Interviewer: The target is a hemerythrin-like metal-binding protein from Clostridium: MNLTWNCSLSIGVDIIDDQHKELINFVNQFFSSIENEKSSADIINALNFLEEYVIKHFTEEEEIQKKTNYPLLDIQQMQHENFKKDLKEFRKIFEAHGVSTVLALNIHQNLVDWIKNHIMNLDKDLGDFLIEIGYNK

The starting nanobody, numbered sequentially, is: EVQLVESGGGLVQPGGSLRLSCAASGRLSSRSYRGWFRQAPGQEREFVALISERRNIIDYSDSAKGRFTISRDNAKNTVYLQMNSLKPEDTGVYFCAAFELTPRPATYWGQGTQVTVSS

In silico complex, binder last:
Amino acid sequence: MNLTWNCSLSIGVDIIDDQHKELINFVNQFFSSIENEKSSADIINALNFLEEYVIKHFTEEEEIQKKTNYPLLDIQQMQHENFKKDLKEFRKIFEAHGVSTVLALNIHQNLVDWIKNHIMNLDKDLGDFLIEIGYNK
Amino acid sequence: EVQLVESGGGLVQPGGSLRLSCAASGRLSSRSYRGWFRQAPGQEREFVALISERRNIIDYSDSAKGRFTISRDNAKNTVYLQMNSLKPEDTGVYFCAAFELTPRPATYWGQGTQVTVSS
């Protein structure tokens, strides 16, 4: 349905947690645009803003992983690339077929599911690693 | 300090199945992962599947999803990759990797096992 920040999503590293809060904010803005029956252009713009932030966040997170020699960097990068590819495909679908409420809600649910699972599984391990090596002292 | 030994590779016809095994000689922490990677001739090594050592975290590449199943036997300290509906593009050397995240980060690689899918 929607995704609300709560302490169970924290990975224990403030800069990353703040970025995850902002990512969730963009996902919720996309949902809000659908709920408030915004124009197709506004719904597509909300998706574009989310995509821009996703690229920024993944780039910064991967730089932390490179700097710290995080063992699962390649797997994190693969998941990040697949998600960016999915966002581009969602935008192409909107451009080709128009924005329907059913389609937009399905896309939103896919975004929520992906982000929640990624944060709670692989990003939790990243957080524990960074804390163990003293990254966020 | 952890050695990984892969087995179960071989020659199989398209549509066939193989089960790969990755036995670990040594202790991996509860926060570690084991995974399968493959390298086709002339290509970069690519991710296939990942499983947490003690949790219920499993992930697959797009090419593996729906056809491959990763599992583990904790008593044998062994991770398996069941590969069904094999295609010629699945041909390559399959490597087991272990990722120790805390408290001593480390990555271990096996020597690989050859999988060949050809008619």

Designer: Every structure and binding effect here is computed, not measured.

Interviewer: The first variant combines R31K, Y33R and D59E. In the binder's CDR1, Arg31 forms salt bridges with target Asp125 and Asp128, while Tyr33 touches target Leu72 and hydrogen-bonds to Asp125. In CDR2, Asp59 hydrogen-bonds to target Gln79. Is the target predicted to be bound less tightly?

Designer: Yes, far less tightly, by prediction. No reliable binding geometry emerges, and the three effects cannot be separated. The starting sequence remains the working design.

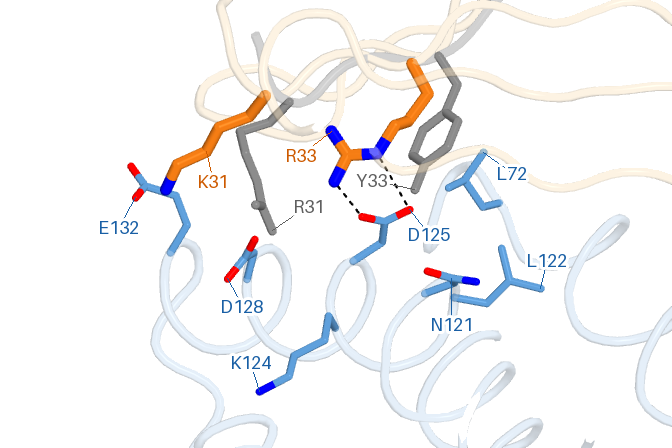
Y33R and R31K near target Leu72, Asp125 and Asp128, with old side chains gray, new ones orange and target residues blue. Throughout, dashed lines are the polar contacts of just the one model drawn; the description keeps to bonds found in a majority of the models.

Interviewer: Would you expect D59L alone, giving up that hydrogen bond to target Gln79, to destabilise the complex?

Designer: No, the complex is predicted to be greatly stabilised. Leu59 rests against target Leu122. Binder Arg54 and Arg55 gain salt bridges to target Asp128, though binder Phe99 leaves target Ile75. A nonpolar side chain probably suits this partly greasy patch better than a charge that must shed water. D59L joins the working design.

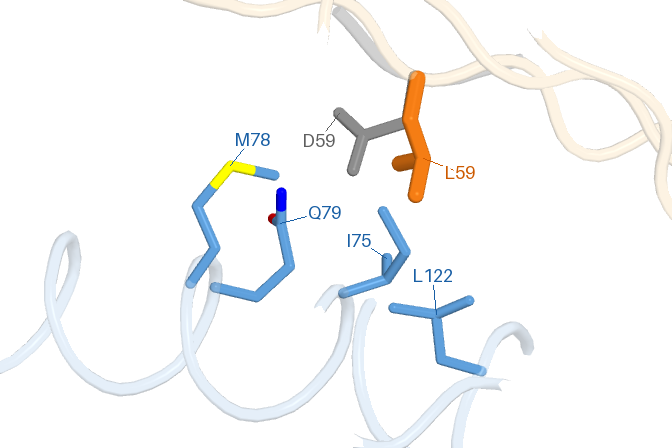
D59L beside target Ile75, Met78, Gln79 and Leu122.

Interviewer: Next come E53L and I57L in CDR2, with P103Y in CDR3. Glu53 has no steady partner, Ile57 touches target Asn121, and Pro103 touches target Glu132. Does modelled binding improve or worsen?

Designer: Predicted binding improves. Leu57 reaches target Leu122 as well as Asn121, Tyr103 adds a backbone hydrogen bond with target Glu132, and Leu53 stays unpartnered. Binder Arg54 also gains a salt bridge to target Asp125. Fuller packing may help, though no single mutation can take the credit. All three are kept.

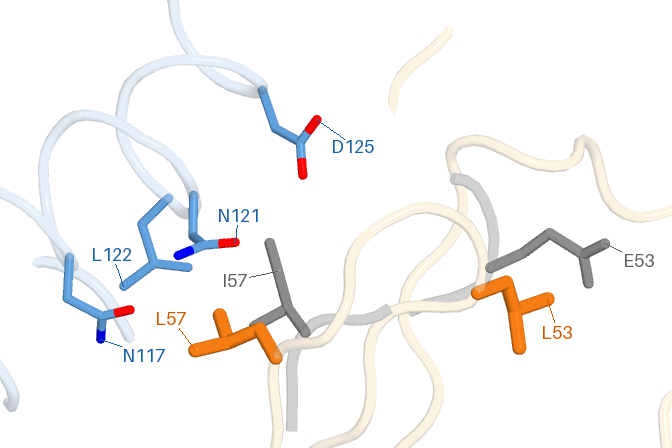
I57L and E53L with target Asn117, Asn121, Leu122 and Asp125.

Interviewer: Binder Arg54 now pairs with target Asp125 and Asp128. Is the target expected to be held less tightly after R54I?

Designer: Yes, the modelled hold is far weaker. Isoleucine finds no lasting contact and cannot form salt bridges, suggesting that this acidic patch needs its positive partner. Arg54 stays.

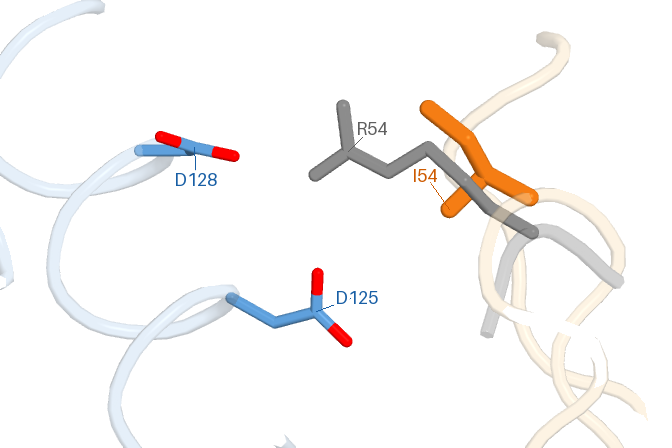
R54I with target Asp125 and Asp128.

Interviewer: Would you expect R31G, R54M and Y103N to destabilise the complex? Binder Arg31 now pairs with target Glu132, which Tyr103 also touches, and Arg54 bridges the two aspartates.

Designer: Yes, it is predicted to be destabilised. Met54 and Asn103 lack steady contacts, Gly31 only grazes target Pro71, and the binder shifts, bringing its Arg55 to target Glu132. Lost charge pairing may be responsible. The working design is unchanged.

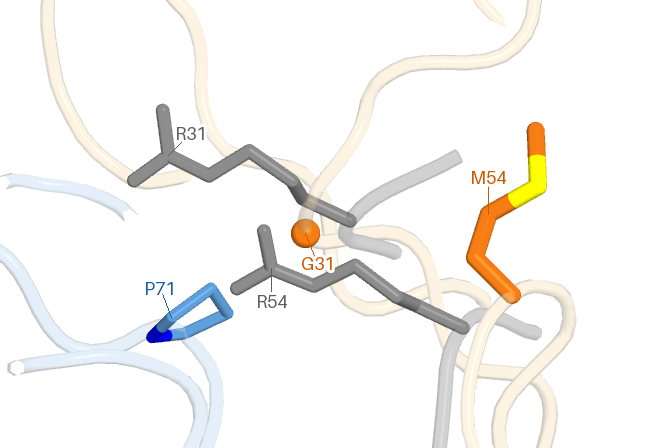
R31G and R54M with target Pro71, the old binder superimposed on the new pose.

Interviewer: Binder Arg55 also bridges target Asp125 and Asp128, lies along Asn121 and Lys124, and hydrogen-bonds to the Asn121 backbone. Does R55H improve or worsen computed binding?

Designer: It worsens predicted binding. His55 makes just a hydrogen bond to target Asp125. Shorter and mostly uncharged, histidine probably cannot span this stretch of helix as arginine does, so Arg55 stays.

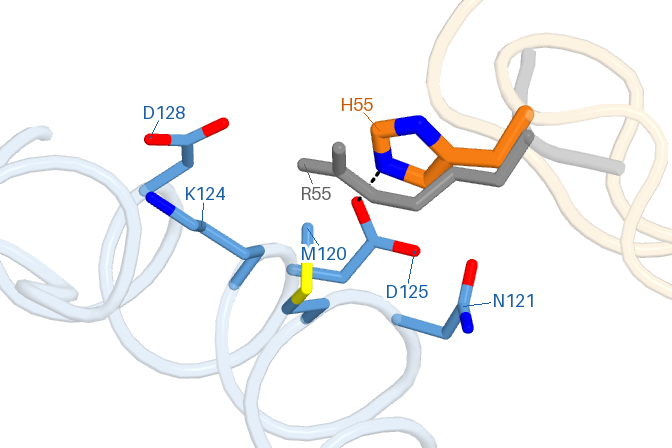
R55H beside target Asn121, Lys124, Asp125 and Asp128.

Interviewer: In CDR3, Leu101 nestles against the target loop of Tyr70, Pro71 and Leu72. Will L101V loosen predicted binding?

Designer: Yes, expected binding is far looser, with no dependable placement of the binder. Valine is still hydrophobic, but it is shorter and branches nearer the backbone, so it may not reach the loop. Leucine is retained.

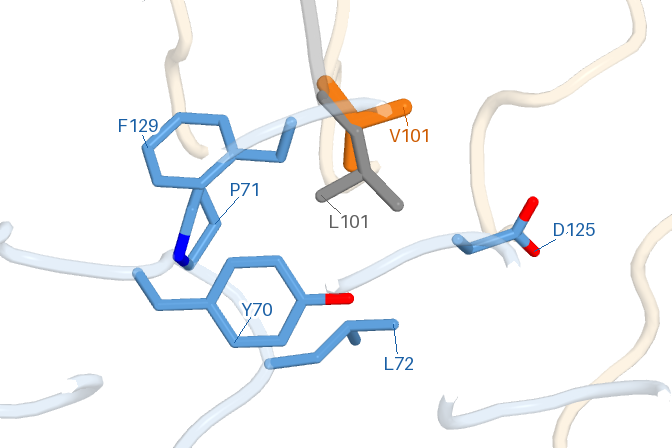
L101V overlaid on the earlier pose, near target Tyr70, Pro71 and Leu72.

Interviewer: Would you expect Y33F, R55Y and L101P together to destabilise the complex? Binder Tyr33 touches target Leu72 and Leu122 and hydrogen-bonds to Asp125, Arg55 holds the aspartates, and Leu101 meets the loop.

Designer: Yes, severely in the prediction, which settles on no credible complex. The tyrosine hydroxyl and a positive charge disappear, while proline constrains CDR3. Any of these could matter, and none is kept.

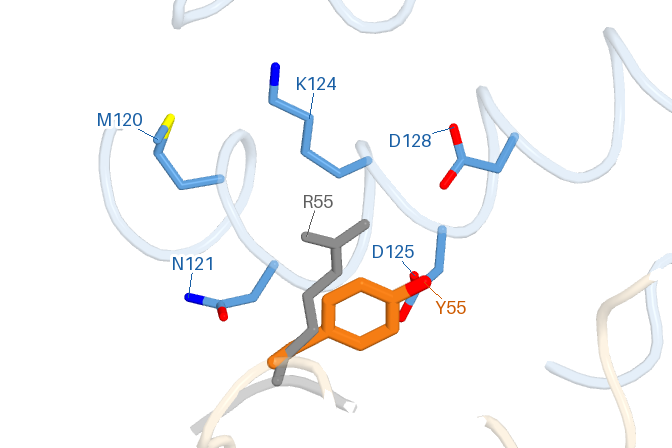
R55Y overlaid on the earlier pose, near target Asn121, Asp125 and Asp128.

Interviewer: Take R31I, L57V and P105S. Binder Arg31 pairs with target Glu132, Leu57 touches target Asn121 and Leu122, and Pro105 in CDR3 meets target Pro71 and Phe129. Is predicted binding better or worse?

Designer: Computed binding is worse. Ile31 has no steady partner, and Val57 misses target Leu122. Ser105 keeps target Phe129 but trades Pro71 for a hydrogen bond to the Asn69 backbone. That bond apparently cannot repay the lost packing and salt bridge, so the variant is dropped.

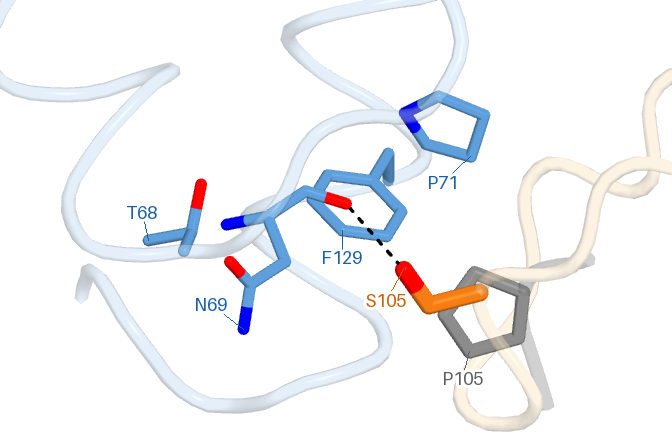
P105S with target Asn69, Pro71 and Phe129.

Interviewer: Is the target predicted to be bound less tightly after Y33E, L50F and N56H? Binder Tyr33 contacts target Leu72, Leu122 and Asp125. In CDR2, Leu50 touches target Ile75, and Asn56 has no regular contact.

Designer: Yes, predicted binding is much weaker, without a trustworthy pose. Glutamate might repel target Asp125, or phenylalanine might crowd Ile75, but neither is isolated here. The working design stands.

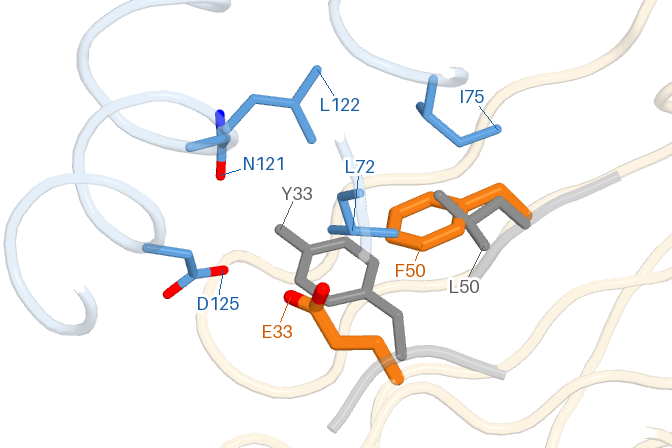
Y33E and L50F overlaid on the earlier pose, near target Leu72, Ile75 and Asp125.

Interviewer: Back at the binder leucine against target Tyr70, Pro71 and Leu72, would you expect L101K to destabilise the complex?

Designer: Yes, lower stability is predicted. Lys101 lies against target Phe129 instead, the binder moves, and its Arg54 loses both salt bridges. Together with the valine result, this suggests that the loop needs both nonpolar character and the right shape. Leu101 stays.

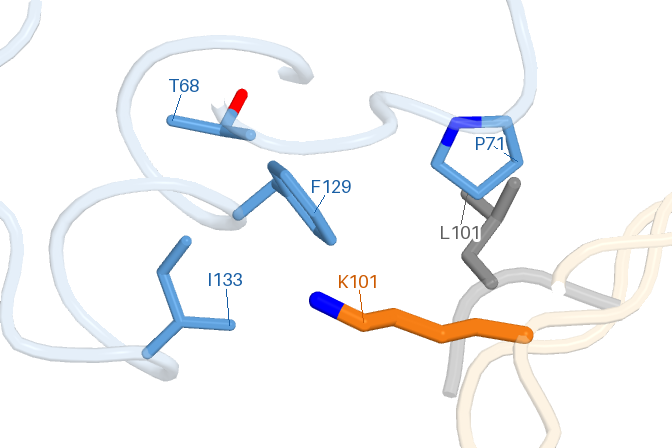
L101K with target Pro71, Phe129 and Ile133, the old binder superimposed on the new pose.

Interviewer: Do R31K, L50W and F99W improve or worsen predicted binding? Binder Arg31 pairs with target Glu132, Leu50 meets target Ile75, and Phe99 in CDR3 covers target Pro71 and Leu72.

Designer: They sharply worsen modelled binding and leave no convincing arrangement. Two tryptophans may overfill the interface, although a contribution from the lysine cannot be excluded. None is carried forward.

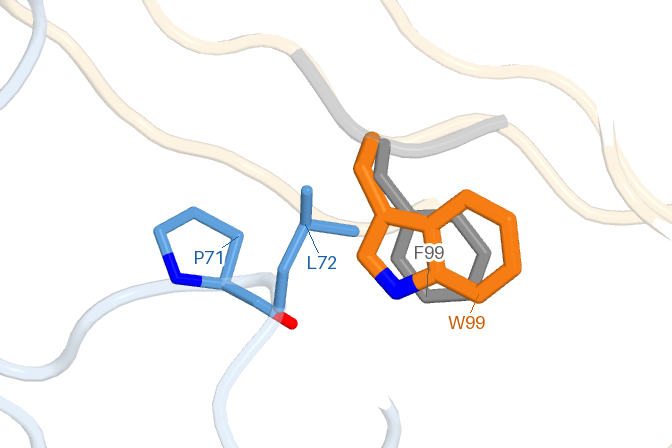
F99W beside target Pro71 and Leu72.

Interviewer: Ser52 in CDR2 only brushes target Asp125. Is the target expected to be held less tightly after S52L?

Designer: Yes, far less tightly in the prediction, and the binder has no clear placement. That faint contact hardly explains the result; perhaps only a small residue fits here. Serine stays.

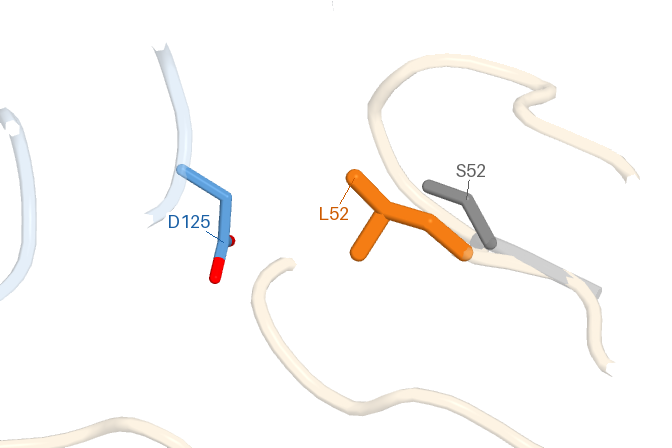
S52L near target Asp125.

Interviewer: In the working design, Leu59 now rests against target Gln79. Would you expect L59I to destabilise the complex?

Designer: No, predicted stability stays about the same. Ile59 touches target Leu122 instead, so this spot seems to accept either hydrophobic shape. The working design keeps leucine.

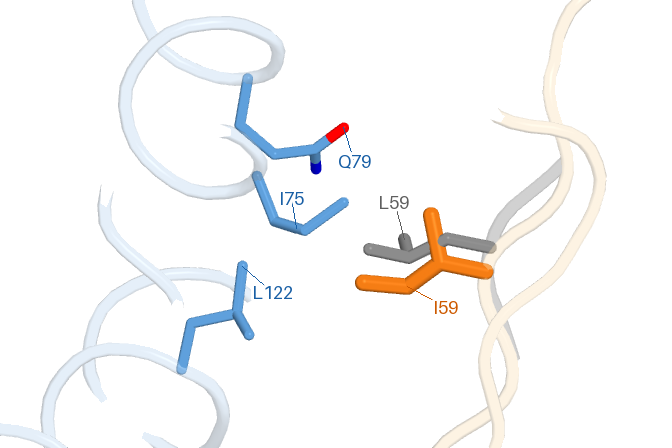
L59I with target Ile75, Gln79 and Leu122.

Interviewer: Consider L57I, L59D and Y103A. Binder Leu57 touches target Asn121 and Leu122, Leu59 meets target Gln79, and Tyr103 has packing and a backbone hydrogen bond with target Glu132. Does modelled binding improve or worsen?

Designer: Predicted binding worsens greatly. Ile57 loses target Leu122, and Ala103 touches target Glu132 without the hydrogen bond. Asp59 regains its bond to target Gln79. Undoing D59L plausibly contributes, given its effect alone, and the variant is set aside.

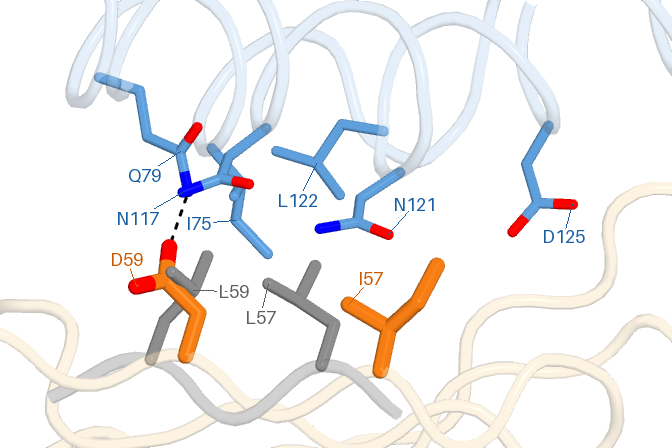
L57I and L59D with target Gln79, Asn121 and Leu122.

Interviewer: Which design comes out best overall?

Designer: The one carrying E53L, I57L, D59L and P103Y. It is predicted to bind far better than the start, with moderate confidence in its interface: EVQLVESGGGLVQPGGSLRLSCAASGRLSSRSYRGWFRQAPGQEREFVALISLRRNLILYSDSAKGRFTISRDNAKNTVYLQMNSLKPEDTGVYFCAAFELTYRPATYWGQGTQVTVSS

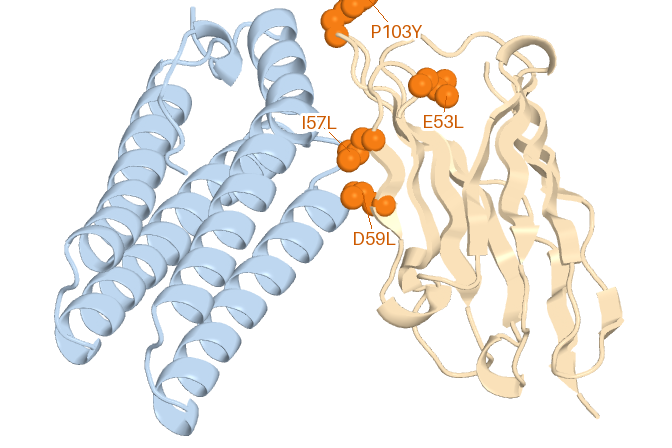
The final complex, with the target pale blue, the binder pale orange and side chains that differ from the start as orange spheres.

Interviewer: What does this target want from a binder?

Designer: The predictions favour arginines at binder positions 54 and 55, facing target Asp125 and Asp128, and leucine at 101 against the target's Tyr70 to Leu72 loop. They also favour leucine or isoleucine at binder position 59, and the small serine at 52.

Binder Arg31, Tyr33, Leu50, Leu57, Phe99, Tyr103 and Pro105 also look worth keeping, though that evidence comes from combined mutations. Framework Phe47 touches target Ile75 and Met78 but is never varied.

The predictions argue against removing the CDR2 arginines, restoring aspartate at 59, shortening or charging position 101, and adding bulk at 52 or, less certainly, at 50 and 99.